# Minibinder variants against very short patch repair endonuclease

Target, bacterial very short patch repair endonuclease: MDTISKARRSWNMSRIRSKNTRPELLVRSLLHLGGYRFRLHARDLPGHPDIVLPKWKTIVFVNGCFWHRHKGCVYAYTPKSNKVFWQKKFLANVQRDATKARALASLGWMVEIVWECEVTHPEKLRKRLVVIKSRAAKHVLSVR

Starting binder: SDEELEKKAEEYFKEFLINLSKEGNKEEIFEEFKKMPLEDKINLGENFGKKSKEINKLYKEYEE

Computed backbone of the complex, before any changes:
């Protein structure tokens, strides 16, 4: 009963927020609390990035561990059957990630990845955002 | 029962695929998921259900 009700509520919310996942919203909330100004509308950039930090010339993607194959992560489960189908799908995602990163880098953007598994651990996520801030500051200085 | 576990796993994966995934060809992906052995379906369903629950809890905490 409660599990079905929660799933039904999740369905309704996602239809309202089809492009803003809850992991993305959590990362944005922490960036906001940290004083970052960010832009959500990025259809003018390769890969239509999730989070854009214009002041820092930095882009943050929030990646699902299963689809984007987070190395060493228990959530990057590899199905035991129909392996050709799944491997093809995973490879396409990884290649697309690389293509997006190259395109954004050619435009002067630094690309950072936050994994969904990091989002579920608040201290790990905060540490990740500190690292992102440090890299972003160095990046802006080097780009002039 | 196994039938109930399979049904729940399929429901969670469908929800993940539509709501939390940006993948194209969702119908094709779901059909391939349904062909998987029960063990694979349960593993994926449990992982998605557990992660979704953790994320929703954190989301509510930050809204306050």
């Amino acid at each position: 009963m409660d599990t079905i009700s929660k799933a039904r509520r999740s369905w309704n919310m996602s239809r309202i927020r089809s492009k803003n996942t809850r992991p993305e919203l959590l990362v944005r909330s922490l960036l906001h609390l940290g004083g970052y100004r960010f832009r959500l509308h990025a259809r003018d950039l390769p890969g239509h990035p999730d989070i854009v930090l214009p002041k820092w010339k930095t882009i943050v993607f929030v990646n699902g561990c299963f689809w984007h194959r987070h190395k060493g992560c228990v959530y990057a489960y590899t199905p035991k059957s129909n392996k050709v189908f799944w491997q093809k799908k995973f490879l396409a995602n990884v290649q697309r990630d690389a293509t997006k990163a190259r395109a954004l880098a050619s435009l002067g953007w630094m690309v950072e990845i936050v994994w969904e598994c990091e989002v579920t651990h608040p201290e790990k996520l905060r540490k990740r955002l500190v690292v992102i801030k440090s890299r972003a500051a160095k990046h802006v200085l080097s780009v002039r | 029962s196994d039938e109930e576990l399979e049904k729940k796993a399929e429901e969670y994966f469908k929800e993940f695929l539509i709501n939390l995934s940006k993948e194209g060809n969702k119908e094709e992906i779901f059909e391939e998921f349904k062909k998987m052995p029960l063990e694979d379906k349960i593993n994926l369903g449990e992982n998605f259900g557990k992660k979704s629950k953790e994320i929703n809890k954190l989301y509510k905490e930050y809204e306050e």

All structures and effects on binding were computed, so they are a model's plausible estimates rather than measurements.

## Helices 1 and 3, from target R22 to Y77

The binder mutation N19Y was predicted to improve binding and gave the new working design. In helix 1, N19 had only grazed target T21. The tyrosine lay against target R22, and their backbones formed a hydrogen bond. A broad ring probably suited the long arginine side chain and helped hold the backbones together.

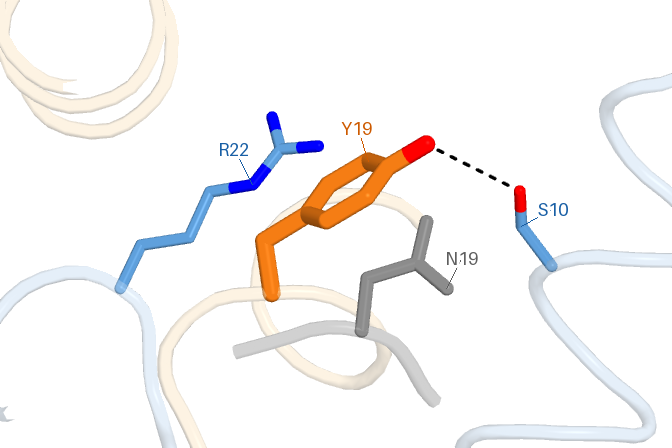
N19Y near target S10 and R22, with the old binder laid onto the new pose (old side chain gray, new one orange, target residues blue). Each close-up shows one of several predicted models, with close polar atoms joined by dashes; the text counts only contacts that most of the models share.

F48K, in helix 3, was strongly disfavored by the calculation. F48 had rested on target F66, whereas the lysine mutant could not be placed reliably on the target. The likely cost was putting a charge against an aromatic surface.

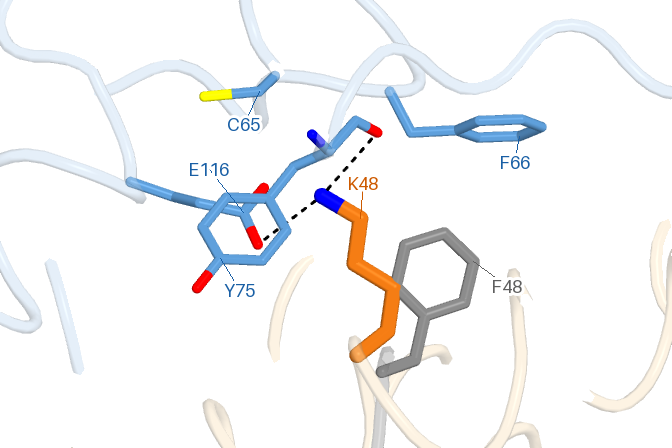
F48K with target C65, F66, Y75 and E116.

N43E left predicted binding about the same and was not kept. Either side chain at this helix 3 position touched target Y77. Binder E39 lost its salt bridge to target K80 and binder D40 its hydrogen bond to target Y77, suggesting that neither link was essential.

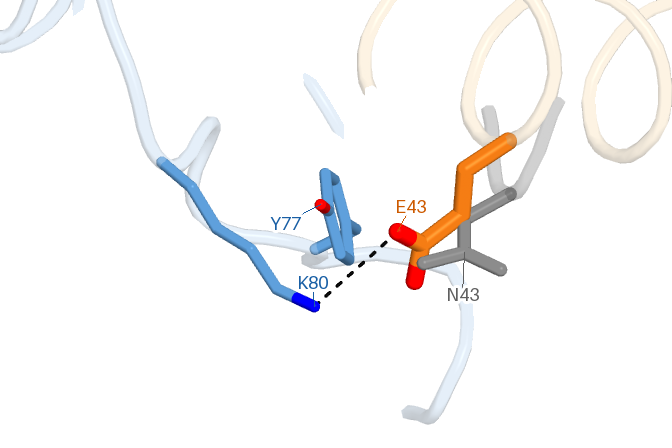
N43E beside target Y77 and K80.

K51I+E63F ranked far better, and both helix 3 mutations entered the working design. I51 kept the lysine's packing against target Y75 and E116 but gave up the salt bridge to E116 and the contact with T120. Where E63 had made no lasting contact, F63 reached target L25, L26 and S29, and binder I55 also gained target L26 and V119. Wider nonpolar coverage plausibly explained the gain, though neither mutation was tested alone.

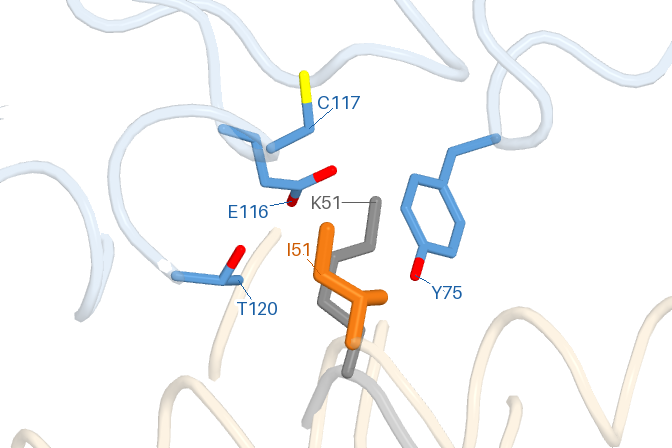
K51I among target Y75, E116, C117 and T120.

## The loop at target W67 and the helical contacts on either side

S21L was a far poorer predicted binder, with no dependable pose. In the loop after helix 1, S21 had nestled against target W67 and hydrogen-bonded to it. A leucine side chain cannot make such a bond and may have been too bulky for the space.

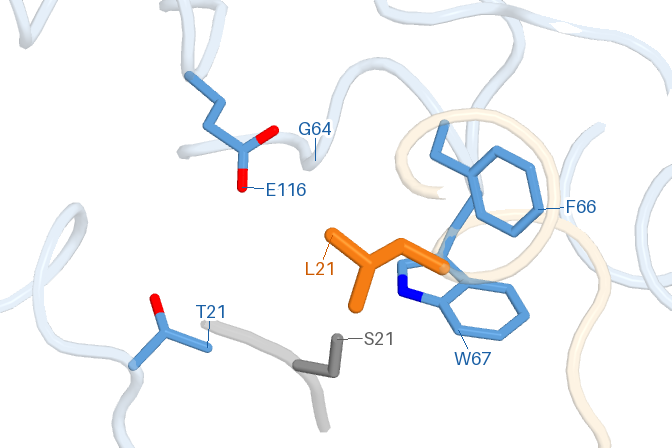
S21L laid onto the earlier design's pose, near target T21, F66, W67 and E116.

With N56D+L58E, predicted binding was much weaker. Position 56 in helix 3 exchanged a hydrogen bond to target R22 for a salt bridge. Nearby, L58 had covered target L26, T120 and P122, but E58 retained only P122, and binder I55 and F63 also lost packing. Charge in this nonpolar patch probably outweighed any benefit from the new ion pair, although the two effects were not separated.

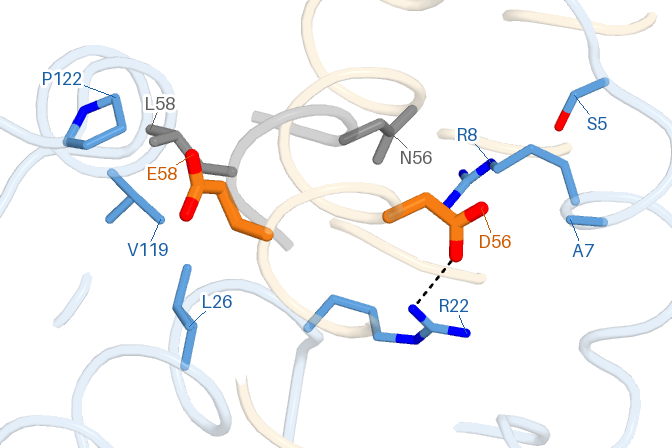
N56D+L58E with target residues including R22, L26, V119 and P122.

L44E+L58K ranked far worse than the working design. In helix 3, L44 had leaned on target Y77, and L58 on target L26, T120 and P122. No reliable complex emerged for the mutant, so the idea that these surfaces accommodated charge poorly remained an inference, with the blame unassigned.

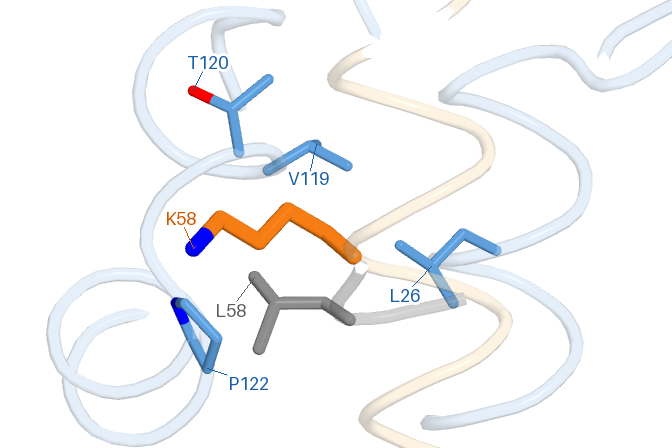
L58K near target L26, V119, T120 and P122.

Y19W+F63N was predicted to impair binding. W19 still lay against target R22 and hydrogen-bonded to target T21, but the backbone bond to R22 disappeared. N63 let go of target L25, L26 and S29. The pose also shifted, and binder S21 lost its hydrogen bond to target W67. The larger ring, the lost nonpolar contact or both could have been responsible.

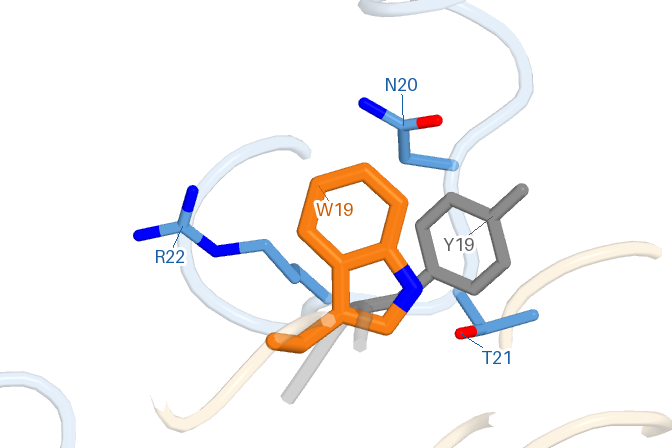
Y19W near target N20, T21 and R22, with the old binder laid onto the new pose.

F48M was favored by the calculation and joined N19Y, K51I and E63F in the working design. The phenylalanine had contacted target F66, while the methionine spanned both F66 and Y75. Elsewhere, binder F13 met target W86 and binder D40 hydrogen-bonded to target Y77, though binder L17 left target W67. A flexible side chain that stayed nonpolar may have fitted between the rings more easily.

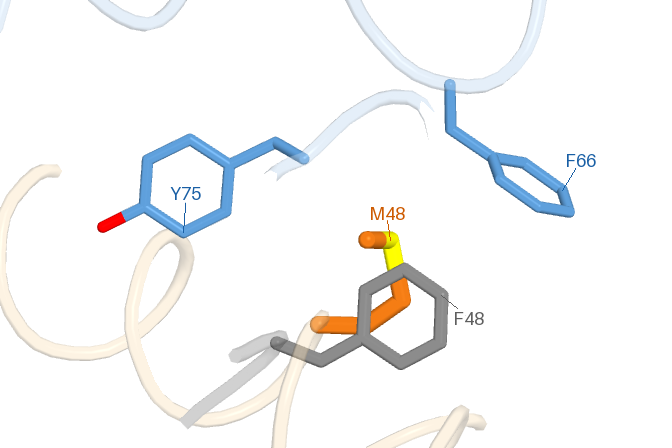
F48M with target F66 and Y75.

## Helix 1 and its neighbors, facing target W11, P23 and E116

I18K made no appreciable difference to predicted binding and was set aside. I18 had touched target S10, and the lysine found no regular partner, so this helix 1 contact seemed to contribute little.

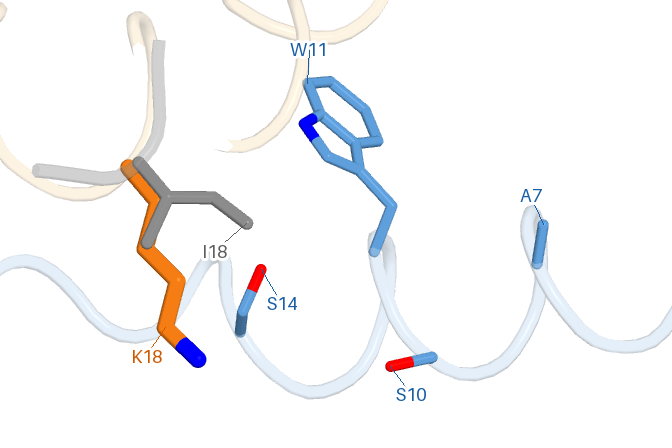
I18K opposite target A7, S10, W11 and S14.

The K22F+F30L mutant was a poorer predicted binder. The loop residue K22 had formed salt bridges with target E24 and D50, which F22 replaced with contacts to target S18 and W67. In helix 2, L30 failed to maintain the phenylalanine's contact with target W11. The new packing apparently did not repay the combined loss of charge pairing and an aromatic contact.

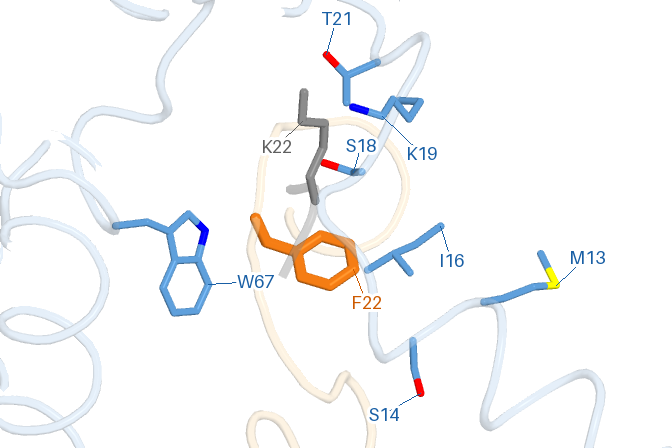
K22F with target residues including S18, K19, T21 and W67.

L20M ranked level with the working design, which kept its leucine. Both side chains reached from helix 1 to target P23 and E116, as might be expected of nonpolar residues of similar size. New contacts from binder K26 and E27 to target W11 brought no evident advantage.

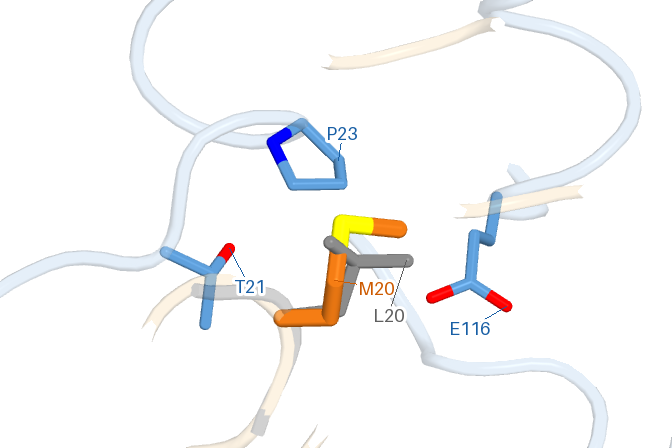
L20M beside target T21, P23 and E116.

Predicted binding was weaker for F16Y+L20S, both in helix 1. F16 had sat against target F66 and W67; Y16 kept W67 and hydrogen-bonded to target E116 but lost F66. The small S20 touched target P23 without reaching E116. Making this face more polar probably cost useful packing, though the share of each mutation was unknown.

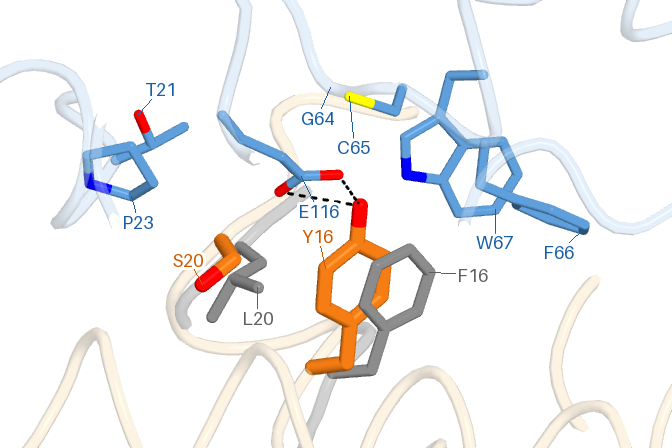
F16Y+L20S with target residues including P23, F66, W67 and E116.

## The target's aromatic surface and the edges of the site

E32L+L44V was predicted to impair binding severely. In helix 2, L32 stayed on target F85 but could not keep the glutamate's hydrogen bond to target N82. In helix 3, L44 had by now bridged target F66 and Y77, and the shorter valine reached only Y77. Binder F13 and I29 also came away from target W86, suggesting that the pair loosened the fit across the aromatic surface.

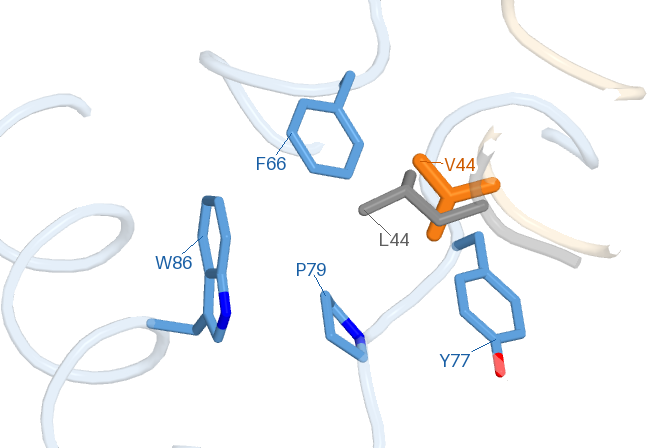
L44V among target F66, Y77, P79 and W86.

The calculation heavily disfavored E15F+I51Y. E15, in helix 1, had had no consistent partner, and F15 merely brushed target R22. Y51 retained target Y75 and E116 and added T120, so the local contacts did not explain the drop. The extra bulk may have disturbed other positions, since binder Y19 and L20 lost their packing on target R22 and E116, respectively, and binder S21 lost its hydrogen bond to target W67.

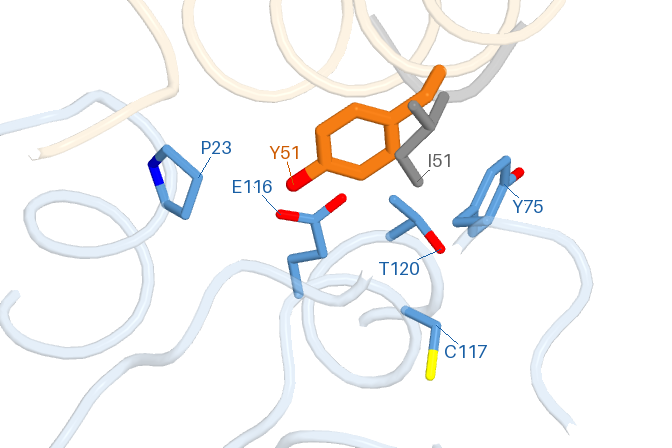
I51Y with target P23, Y75, E116, C117 and T120.

K14R+Y19F was neither favored nor disfavored and was not adopted. R14 lost the contact that K14 had made from helix 1 to target W11. F19 preserved both the packing and the backbone hydrogen bond with target R22, suggesting that the tyrosine hydroxyl was dispensable.

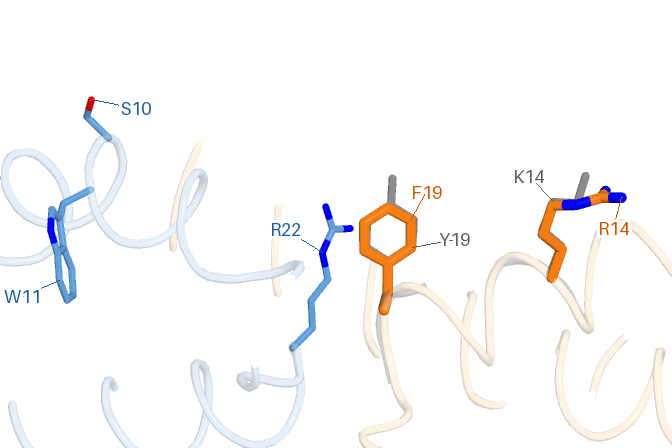
K14R+Y19F near target S10, W11 and R22.

## The interface as a whole

The best design carried N19Y+F48M+K51I+E63F and was a far better predicted binder than the start, with a confidently modelled interface.

Its sequence: SDEELEKKAEEYFKEFLIYLSKEGNKEEIFEEFKKMPLEDKINLGENMGKISKEINKLYKEYFE

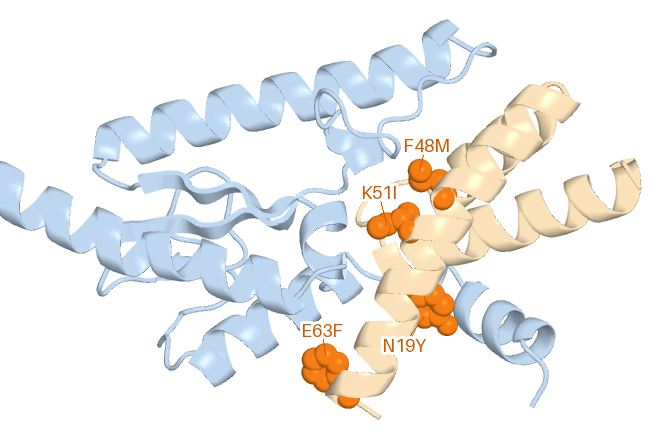
The whole final complex, with the target pale blue, the binder pale orange and the side chains that differ from the start as orange spheres.

The predictions favored nonpolar coverage of two target regions. On the aromatic surface of target F66, W67, Y75, Y77 and W86, the best design placed binder F16, I29, L44, M48 and I51. At position 48, methionine ranked above phenylalanine, and lysine far below. On the helical patch around target L25, L26, T120 and P122, it placed the large hydrophobic side chains of binder I55, L58, Y59, Y62 and F63. Apart from position 48, support for these choices came from paired mutations or contacts alone.

Between those regions, the calculation preferred tyrosine or phenylalanine at binder position 19 against target R22, leucine or methionine at 20, and a small hydrogen-bonding serine at 21. It probably also favored lysine at 22, opposite target E24 and D50. Binder positions 14, 18 and 43 tolerated the substitutions tried.

The predictions argued most directly against lysine at binder position 48 and leucine at 21. Paired mutants also cautioned against charge at 44 or 58, a shorter side chain at 44, a more polar face at 16 and 20, and a large ring at 51. An added salt bridge or hydrogen bond did not rescue predicted binding in mutants that gave up central nonpolar packing.